Biochemist: The target is a zinc finger Ogr/Delta-type domain-containing protein from Eubacteriales.

Target sequence: MTILKKRKTRAQRSRPFRCPHCGAAMILRPAAEIYRDCQNDRKLYVCHNYPACNTYVAAHPGTNQPMGVPANGDLRNLRIQAHRKFDRIWQTGIMTRENAYRWFADSFGLSLKDAHIGMCSEYRCKELIRLCDEVLARNHRVA

Starting minibinder: SKEDREFYLSLLKSRAKSPEGKKALKEVGDKELENFIDKVINNPDERIDTEELAELLEKHKKYPEIKEFLEDVLEFQLMN

Here is the predicted structure of the unmutated complex.
């Protein structure tokens, strides 16, 4: 009887943390190595190809668990563009701010506490931009 | 958390106060940018004007130190 490989081993549970943008290893480094004169002793995961690939994410103190999905500058910019369009919806009076966040959360099956544009994936950012553009276009005749 | 917010704020301060960051800010001489940066650093619990953020990023994206600072504002969860 052939022994079947387990779908997941202990080594696979600890496999290297990889950059989602360039595929290199994510390297745990003190923040002070990247940020000159940083007075904080906490650490970041930084792409091995830094500075050419500027992808990073902070690490939780003590456990060194990544605090989220690593993001590069392009994704951070895309989040800003999504957020400015989202804010126009409630700033122009199409919805209240509270209702705009409920609409955002409902659109992606999120709880309100998880409805953070600053944590969106590239796919979710692009979809949110599209949805916001539709809302703004439908309502520009009124404002 | 408060500790996480303090950490992210320390990173933004480091970028703005670096020799490279100070040089870029001086070369640009944009008072609106300087006021925005001061507001982010000194009033971290206040809501960020994302239209202003996006406009400043587009205007100053050719200065890497400024571009990187502005990109980090939302990513470091300073927006509540």
């Amino acid at each position: 009887m052939t022994i079947l490989k387990k779908r997941k081993t202990r080594a696979q549970r600890s496999r290297p943390f990889r950059c989602p943008h360039c595929g290199a290893a994510m390297i745990l480094r003190p923040a002070a190595e990247i940020y000159r004169d940083c007075q904080n002793d906490r650490k970041l995961y930084v792409c091995h190809n830094y500075p050419a690939c500027n992808t990073y994410v902070a690490a939780h103190p003590g456990t060194n668990q990544p605090m989220g999905v690593p993001a590069n500058g392009d994704l951070r910019n895309l989040r800003i563009q999504a957020h400015r369009k989202f804010d126009r919806i409630w700033q122009t009076g199409i919805m209240t701010r509270e209702n705009a966040y409920r609409w955002f959360a409902d659109s992606f099956g999120l709880s309100l506490k998880d409805a953070h544009i600053g944590m969106c994936s590239e796919y979710r950012c692009k979809e949110l931009i599209r949805l916001c553009d539709e809302v703004l276009a439908r309502n520009h005749r009124v404002a | 958390s408060k500790e996480d917010r303090e950490f992210y704020l320390s990173l933004l301060k480091s970028r703005a106060k670096s020799p490279e960051g100070k040089k870029a800010l001086k070369e640009v001489g944009d008072k609106e940018l300087e006021n925005f940066i001061d507001k982010v650093i000194n009033n971290p619990d206040e809501r960020i004007d994302t239209e202003e953020l996006a406009e400043l990023l587009e205007k100053h994206k050719k200065y890497p130190e400024i571009k990187e600072f502005l990109e980090d504002v939302l990513e470091f969860q300073l927006m509540n």

Structural biologist: All structures and outcomes here are predictions, with no affinity measurements behind them.

Biochemist: The first candidate changes binder Tyr8 to Phe in helix 1, where the tyrosine rests against target Met67. What happens?

Structural biologist: It ranks higher and becomes the parent sequence. Phe8 keeps target Met67 and adds Ala58 and Met119. Removing the hydroxyl probably suits this nonpolar patch.

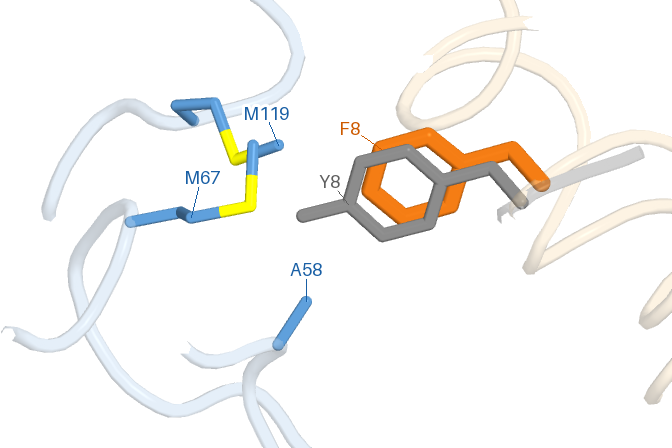
Binder Tyr8 to Phe, old side chain gray and new orange, with target Ala58, Met67 and Met119 in blue. Only one of the repeated predictions is pictured each time, with dashes for its possible hydrogen bonds; the description keeps to bonds found in a majority of the models.

Biochemist: What about binder Leu74 to His with Leu78 to Glu, in helix 5? Leu74 touches target Arg79, Ile80 and His83, while Leu78's backbone hydrogen-bonds to target His116.

Structural biologist: The pair underperforms in silico. Both new residues hydrogen-bond to target His83, and Glu78 also bonds to the target backbone at Ile117 and Gly118. However, the binder shifts and helix 1 loses its salt bridge to target Arg42, which may outweigh those gains. Neither mutation can be blamed alone.

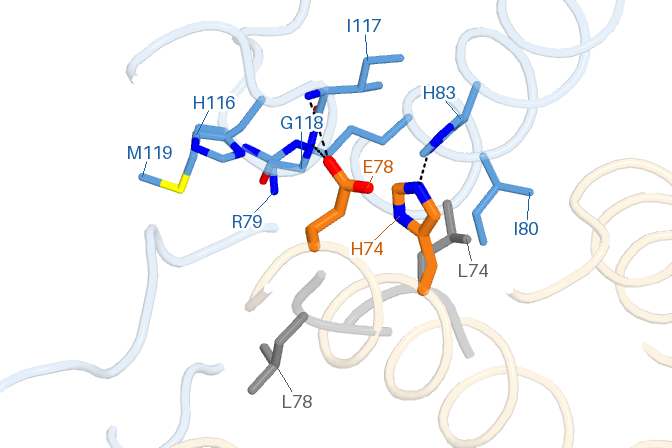
Binder Leu74 to His and Leu78 to Glu, with target Arg79, Ile80, His83 and His116 through Met119.

Biochemist: Binder Ser14, in helix 1, touches target Tyr35 and hydrogen-bonds to the backbone of target Arg36. How does Ser14 to Ala fare?

Structural biologist: The predicted effect is negative. Alanine contacts target Tyr35 and Cys38 but lacks the hydroxyl for that hydrogen bond, the likely cost.

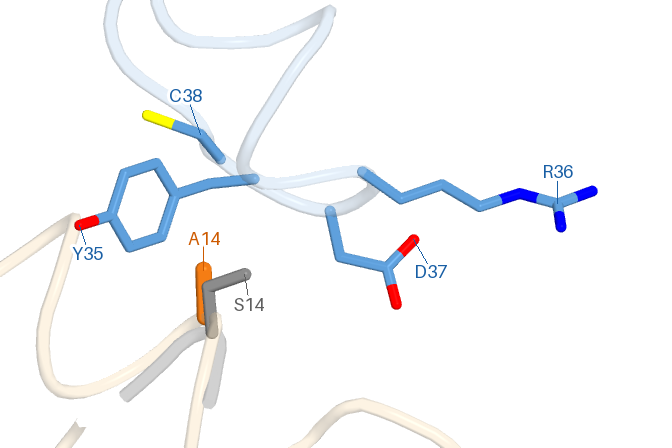
Binder Ser14 to Ala, with target Tyr35 through Cys38.

Biochemist: And binder Ser14 to Tyr, at the same site?

Structural biologist: It ranks far lower. Tyrosine lies against target Tyr35 and Arg36 and still bonds to the latter's backbone, but binder Asp72 loses its bond to target Tyr35. Together with alanine, this suggests the position needs both small size and hydrogen bonding.

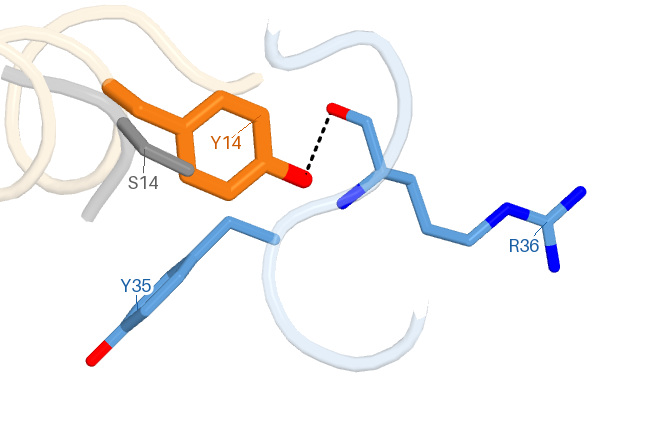
Binder Ser14 to Tyr, with target Tyr35 and Arg36.

Biochemist: Next are binder Arg47 to Met and Thr50 to Arg. Arg47, in a loop, touches target Trp90 and the similarly charged Arg97. Thr50, in helix 4, meets target His83, Arg84 and Asp87, hydrogen-bonding to the aspartate.

Structural biologist: This is predicted to diminish binding sharply, and the binder cannot be placed reliably. A long, positive side chain may fit badly beside target Arg84, but the two effects aren't separable.

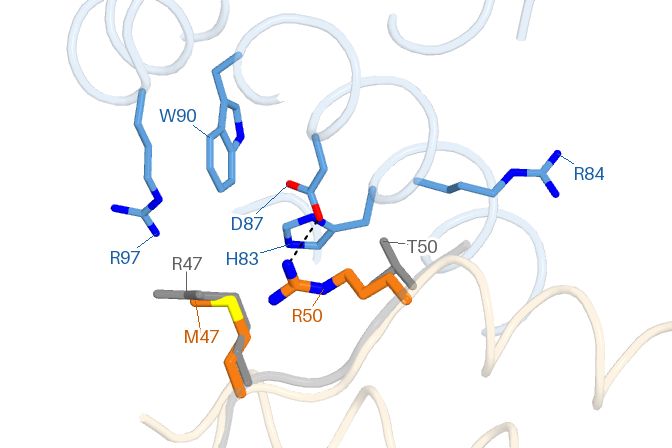
Binder Arg47 to Met and Thr50 to Arg, with target His83, Arg84, Asp87, Trp90 and Arg97.

Biochemist: What does binder Phe7 to Arg do? That helix 1 ring sits among target Ala31, Asn40, Arg42 and Leu44.

Structural biologist: It underperforms badly in silico, leaving no trustworthy arrangement of the complex. Presumably the ring's packing matters, and a positive charge near target Arg42 is unwelcome.

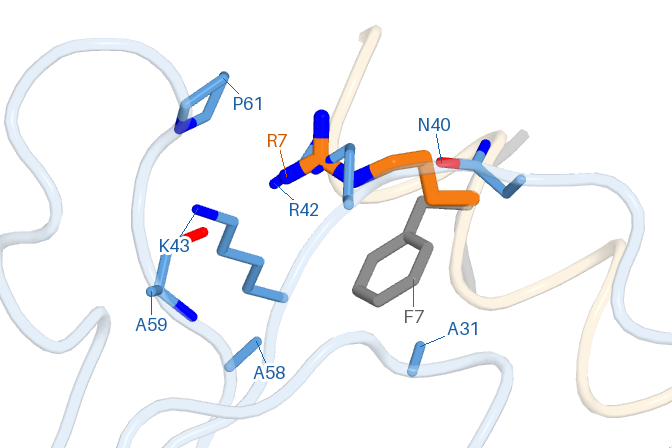
Binder Phe7 to Arg laid onto the parent's pose, with target residues including Ala31, Asn40 and Arg42.

Biochemist: The binder's terminal Asn80 touches target Tyr101, and its backbone hydrogen-bonds to target Arg97 and Tyr101. What about Asn80 to Tyr?

Structural biologist: That candidate ranks lower. Tyrosine only grazes target Arg97, and the backbone bonds disappear. The larger residue may keep the tail from settling.

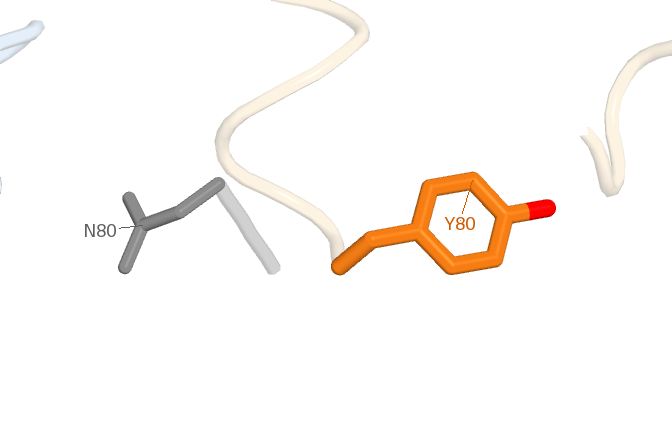
Binder Asn80 to Tyr, with the old binder laid onto the new pose and no target residue close enough to draw.

Biochemist: Suppose binder Asn80 to Val comes with Glu51 to Tyr. Glu51, in helix 4, forms salt bridges with target Arg84 and Arg88.

Structural biologist: Together they are predicted to diminish binding. Tyr51 leans on target Arg84 without pairing charges, and Val80 finds no lasting partner. Either loss could account for the result.

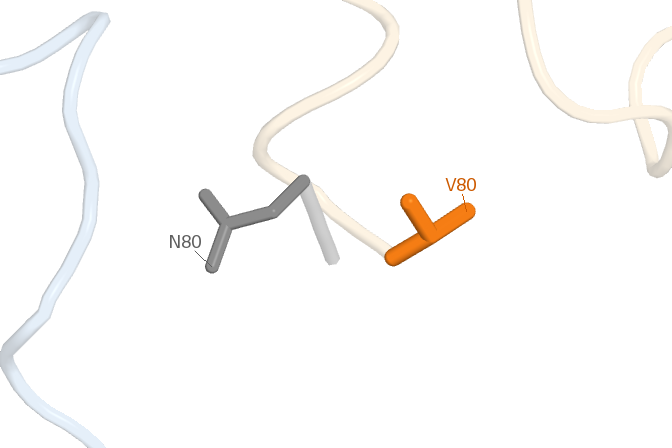
Binder Asn80 to Val, with the old binder laid onto the new pose and no target residue within drawing range.

Biochemist: How about binder Leu57 to Pro with Leu78 to Tyr? Leu57, in helix 4, touches target Asn77, and Leu78 has its backbone bond to target His116.

Structural biologist: The predicted effect is strongly negative, with no dependable placement from which to read contacts. Proline could disrupt the helix, or tyrosine could crowd the interface.

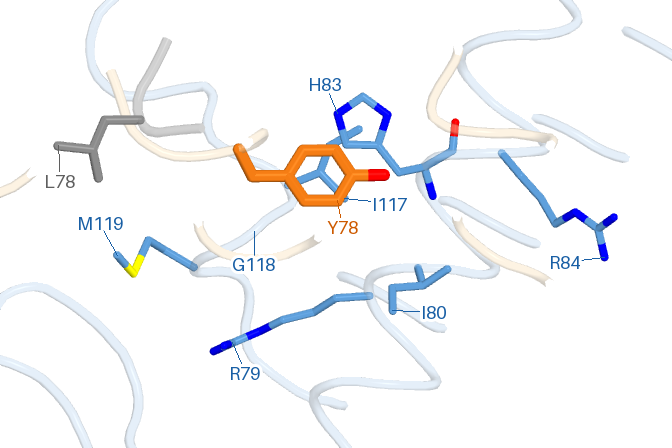
Binder Leu78 to Tyr laid onto the parent's pose, with target residues including Arg79, His83, Ile117 and Gly118.

Biochemist: Binder Glu55, also in helix 4, just brushes target Arg84. What comes of Glu55 to Ile?

Structural biologist: It ranks about the same and isn't kept. Isoleucine likewise skims that arginine, so the position seems peripheral.

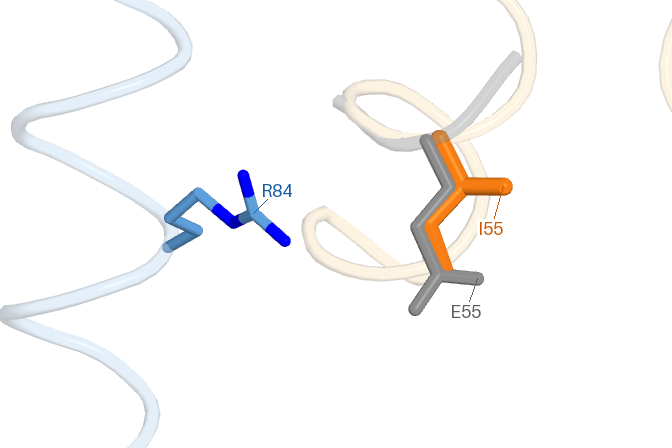
Binder Glu55 to Ile, with target Arg84.

Biochemist: And binder Arg47 to Lys with Glu75 to Asp? Arg47 touches target Trp90 and Arg97. Glu75, in helix 5, forms a salt bridge with target Arg79 and contacts target Met119.

Structural biologist: This candidate underperforms in silico. Lys47 loses the packing yet stays near the positive charge of target Arg97. Asp75 switches to target Arg76 and leaves Met119. Preserving charge apparently isn't enough at one or both positions.

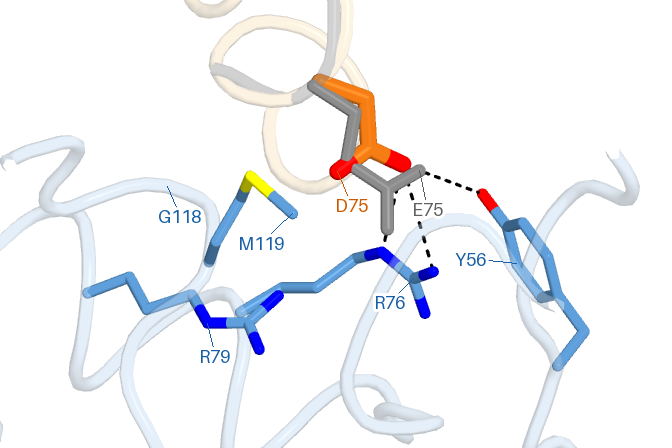
Binder Glu75 to Asp, with target residues including Arg76, Arg79 and Met119.

Biochemist: The parent sequence still carries only Tyr8 to Phe. What if it gains Tyr63 to Phe and Glu71 to Phe? Binder Tyr63, in a loop, has no persistent target contact, while Glu71, in helix 5, touches target Gly73 and Arg76.

Structural biologist: The pair is predicted to boost binding, and both enter the parent sequence. Phe71 keeps those contacts and adds target Ile80, which binder Leu57 now reaches too. Phe63 still has no steady partner. Hydrophobic packing around target Ile80 is a plausible explanation, though this candidate doesn't separate the mutations.

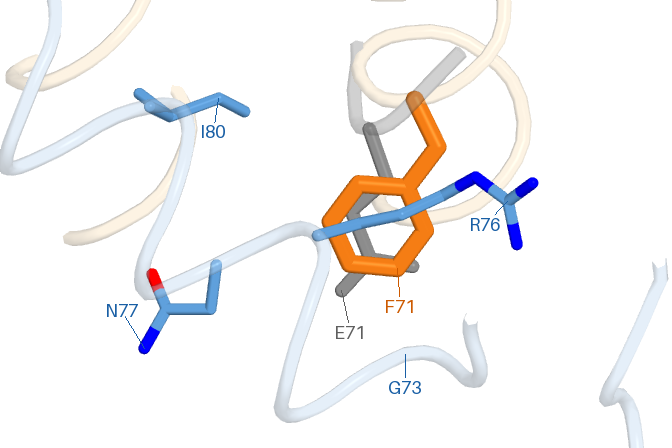
Binder Glu71 to Phe, with target Gly73, Arg76, Asn77 and Ile80.

Biochemist: Then what does binder Phe71 to Thr do, replacing the ring against target Gly73, Arg76 and Ile80?

Structural biologist: It ranks far lower. Threonine retains only target Arg76, and binder Leu57 loses target Ile80. This isolates position 71 and suggests that a large nonpolar surface matters there.

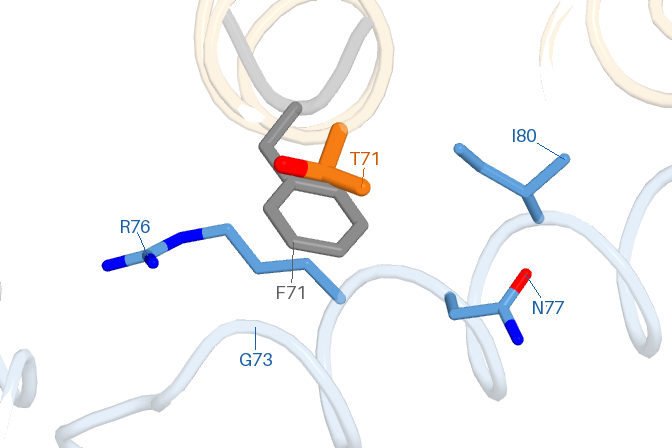
Binder Phe71 to Thr, with target Gly73, Arg76, Asn77 and Ile80.

Biochemist: In this parent sequence, binder Leu74 lies against target Arg76 and Ile80. How does Leu74 to Tyr compare?

Structural biologist: The predicted effect is roughly neutral, so leucine stays. Tyrosine contacts target Arg79, Ile80, His83 and Gly118, hydrogen-bonding to the histidine. Elsewhere, binder Asp4, Arg47 and Leu78 lose contacts with target Met67, Trp90 and His116, respectively, perhaps cancelling the gain.

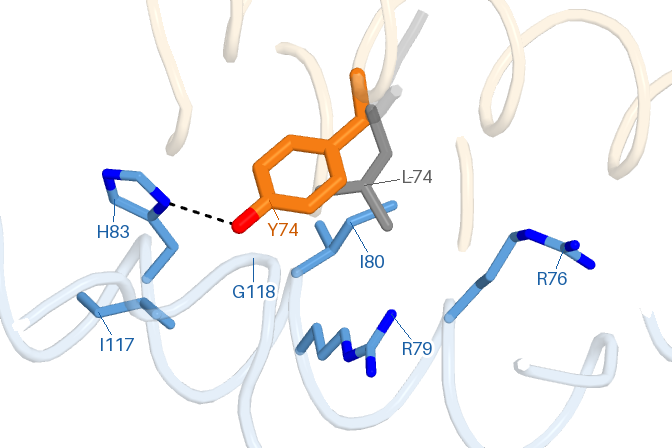
Binder Leu74 to Tyr, with target residues including Arg79, Ile80, His83 and Gly118.

Biochemist: What about binder Arg15 to Leu with Leu78 to Ala? Arg15, in helix 1, hydrogen-bonds to target Tyr35. Leu78 touches target Ile117 besides bonding to His116.

Structural biologist: They underperform severely in silico, and the binder's position becomes uncertain. Leucine can't supply arginine's hydrogen bond and alanine offers less packing, so either could be responsible.

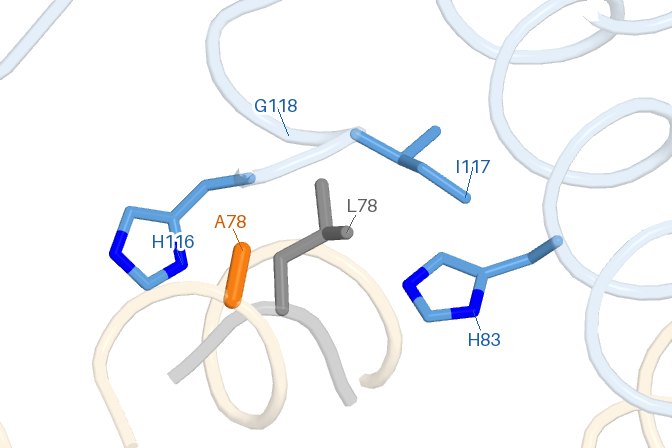
Binder Leu78 to Ala, with target His83, His116, Ile117 and Gly118.

Biochemist: Binder Glu3, in helix 1, hydrogen-bonds through its backbone to target Arg42. What follows from Glu3 to Asp?

Structural biologist: The ranking is essentially unchanged, and Glu3 stays. Aspartate makes the same backbone bond, which probably doesn't depend on side-chain length.

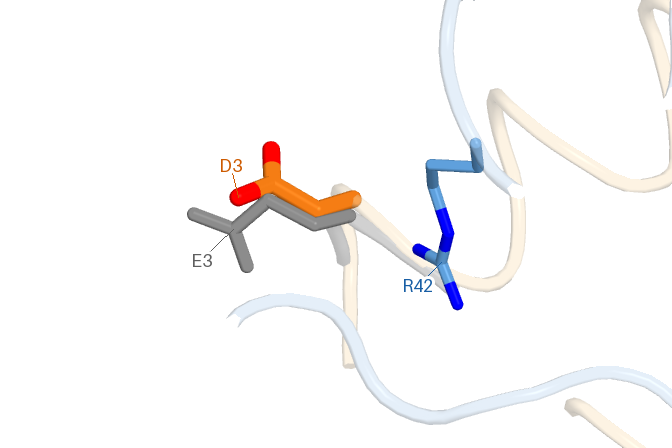
Binder Glu3 to Asp, with target Arg42.

Biochemist: And binder Leu74 to Val, where leucine meets target Arg76 and Ile80?

Structural biologist: Its predicted effect is negative. Valine scarcely reaches either residue, and binder Leu57 loses target Asn77 and Ile80. It is probably too short for this site.

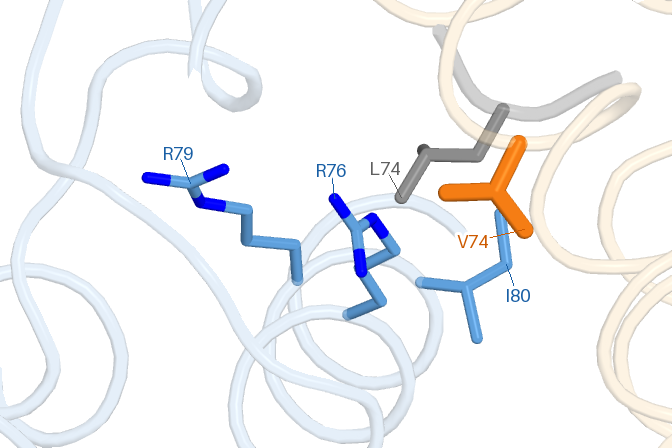
Binder Leu74 to Val, with target Arg76, Arg79 and Ile80.

Biochemist: Binder Glu20, in helix 2, forms a salt bridge with target Arg36. How does Glu20 to Ile fare?

Structural biologist: It ranks about level with the parent sequence and isn't adopted. Isoleucine makes no consistent target contact, so the bridge seems to contribute little, perhaps because water competes for those charges.

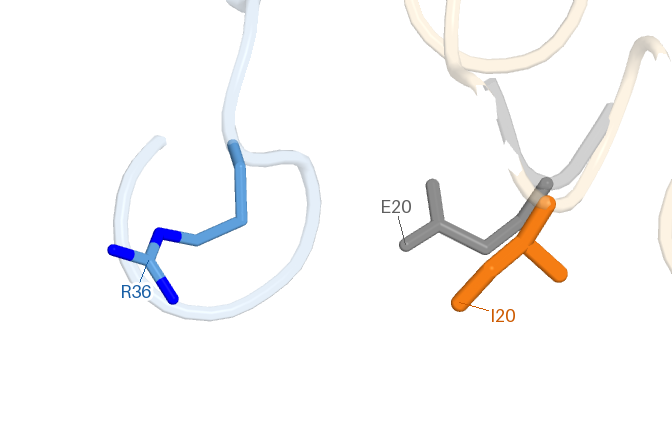
Binder Glu20 to Ile, with target Arg36.

Biochemist: What about binder Leu74 to His alone, again replacing the leucine against target Arg76 and Ile80?

Structural biologist: It outperforms the parent sequence in silico and is kept. His74 rests against target Arg79 and Ile80 and hydrogen-bonds to target His83. It may offer the reach valine lacks and tyrosine's hydrogen bond with less bulk. Its earlier pairing with binder Glu78 ranks lower, which casts suspicion on the glutamate, although the parent sequence differs too.

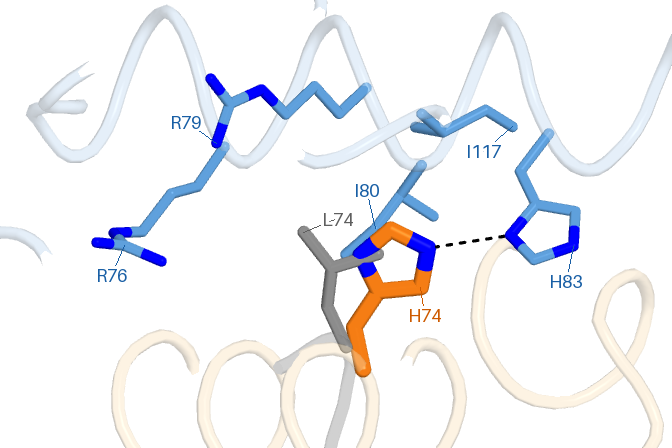
Binder Leu74 to His, with target Arg76, Arg79, Ile80, His83 and Ile117.

Biochemist: Which design is best overall?

Structural biologist: That one, carrying Tyr8 to Phe, Tyr63 to Phe, Glu71 to Phe and Leu74 to His. It ranks far higher than the start, with a confidently predicted interface.

Final sequence: SKEDREFFLSLLKSRAKSPEGKKALKEVGDKELENFIDKVINNPDERIDTEELAELLEKHKKFPEIKEFLFDVHEFQLMN

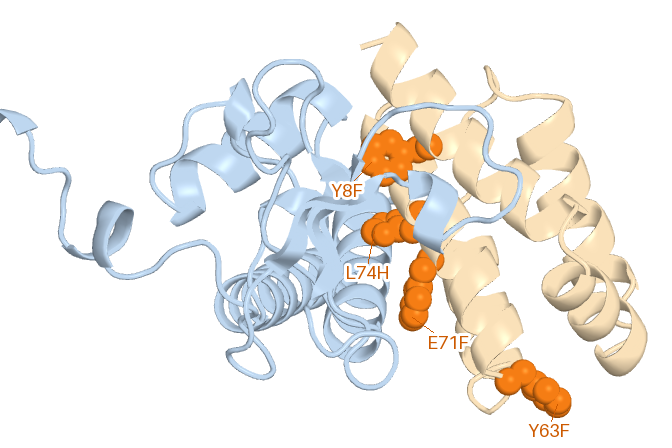
The final complex, target pale blue and binder pale orange, with side chains that differ from the start as orange spheres.

Biochemist: So what does this target want from a binder?

Structural biologist: In helix 1, the predictions favor nonpolar rings: binder Phe7 against target Ala31 and Leu44, and binder Phe8 against target Ala58 and Met67. Position 14 does best with a small hydrogen-bonding serine. In helix 5, they favor a large hydrophobic residue at 71 covering target Ile80, and histidine at 74 reaching target His83.

They also favor retaining binder Arg15, Arg47, Thr50, Glu51, Leu57, Glu75 and Leu78, though that evidence comes from paired mutations. Among these, the glutamates pair with target arginines, Arg15 and Thr50 supply hydrogen bonds, and Arg47 and the leucines supply packing. Binder positions 3, 20 and 55 tolerate the substitutions tried.

The predictions argue against arginine at binder position 7, alanine or tyrosine at 14, short branched residues at 71 or 74, and tyrosine at 80. Proline within helix 4 and arginine at binder position 50 also look risky, although neither is assessed alone.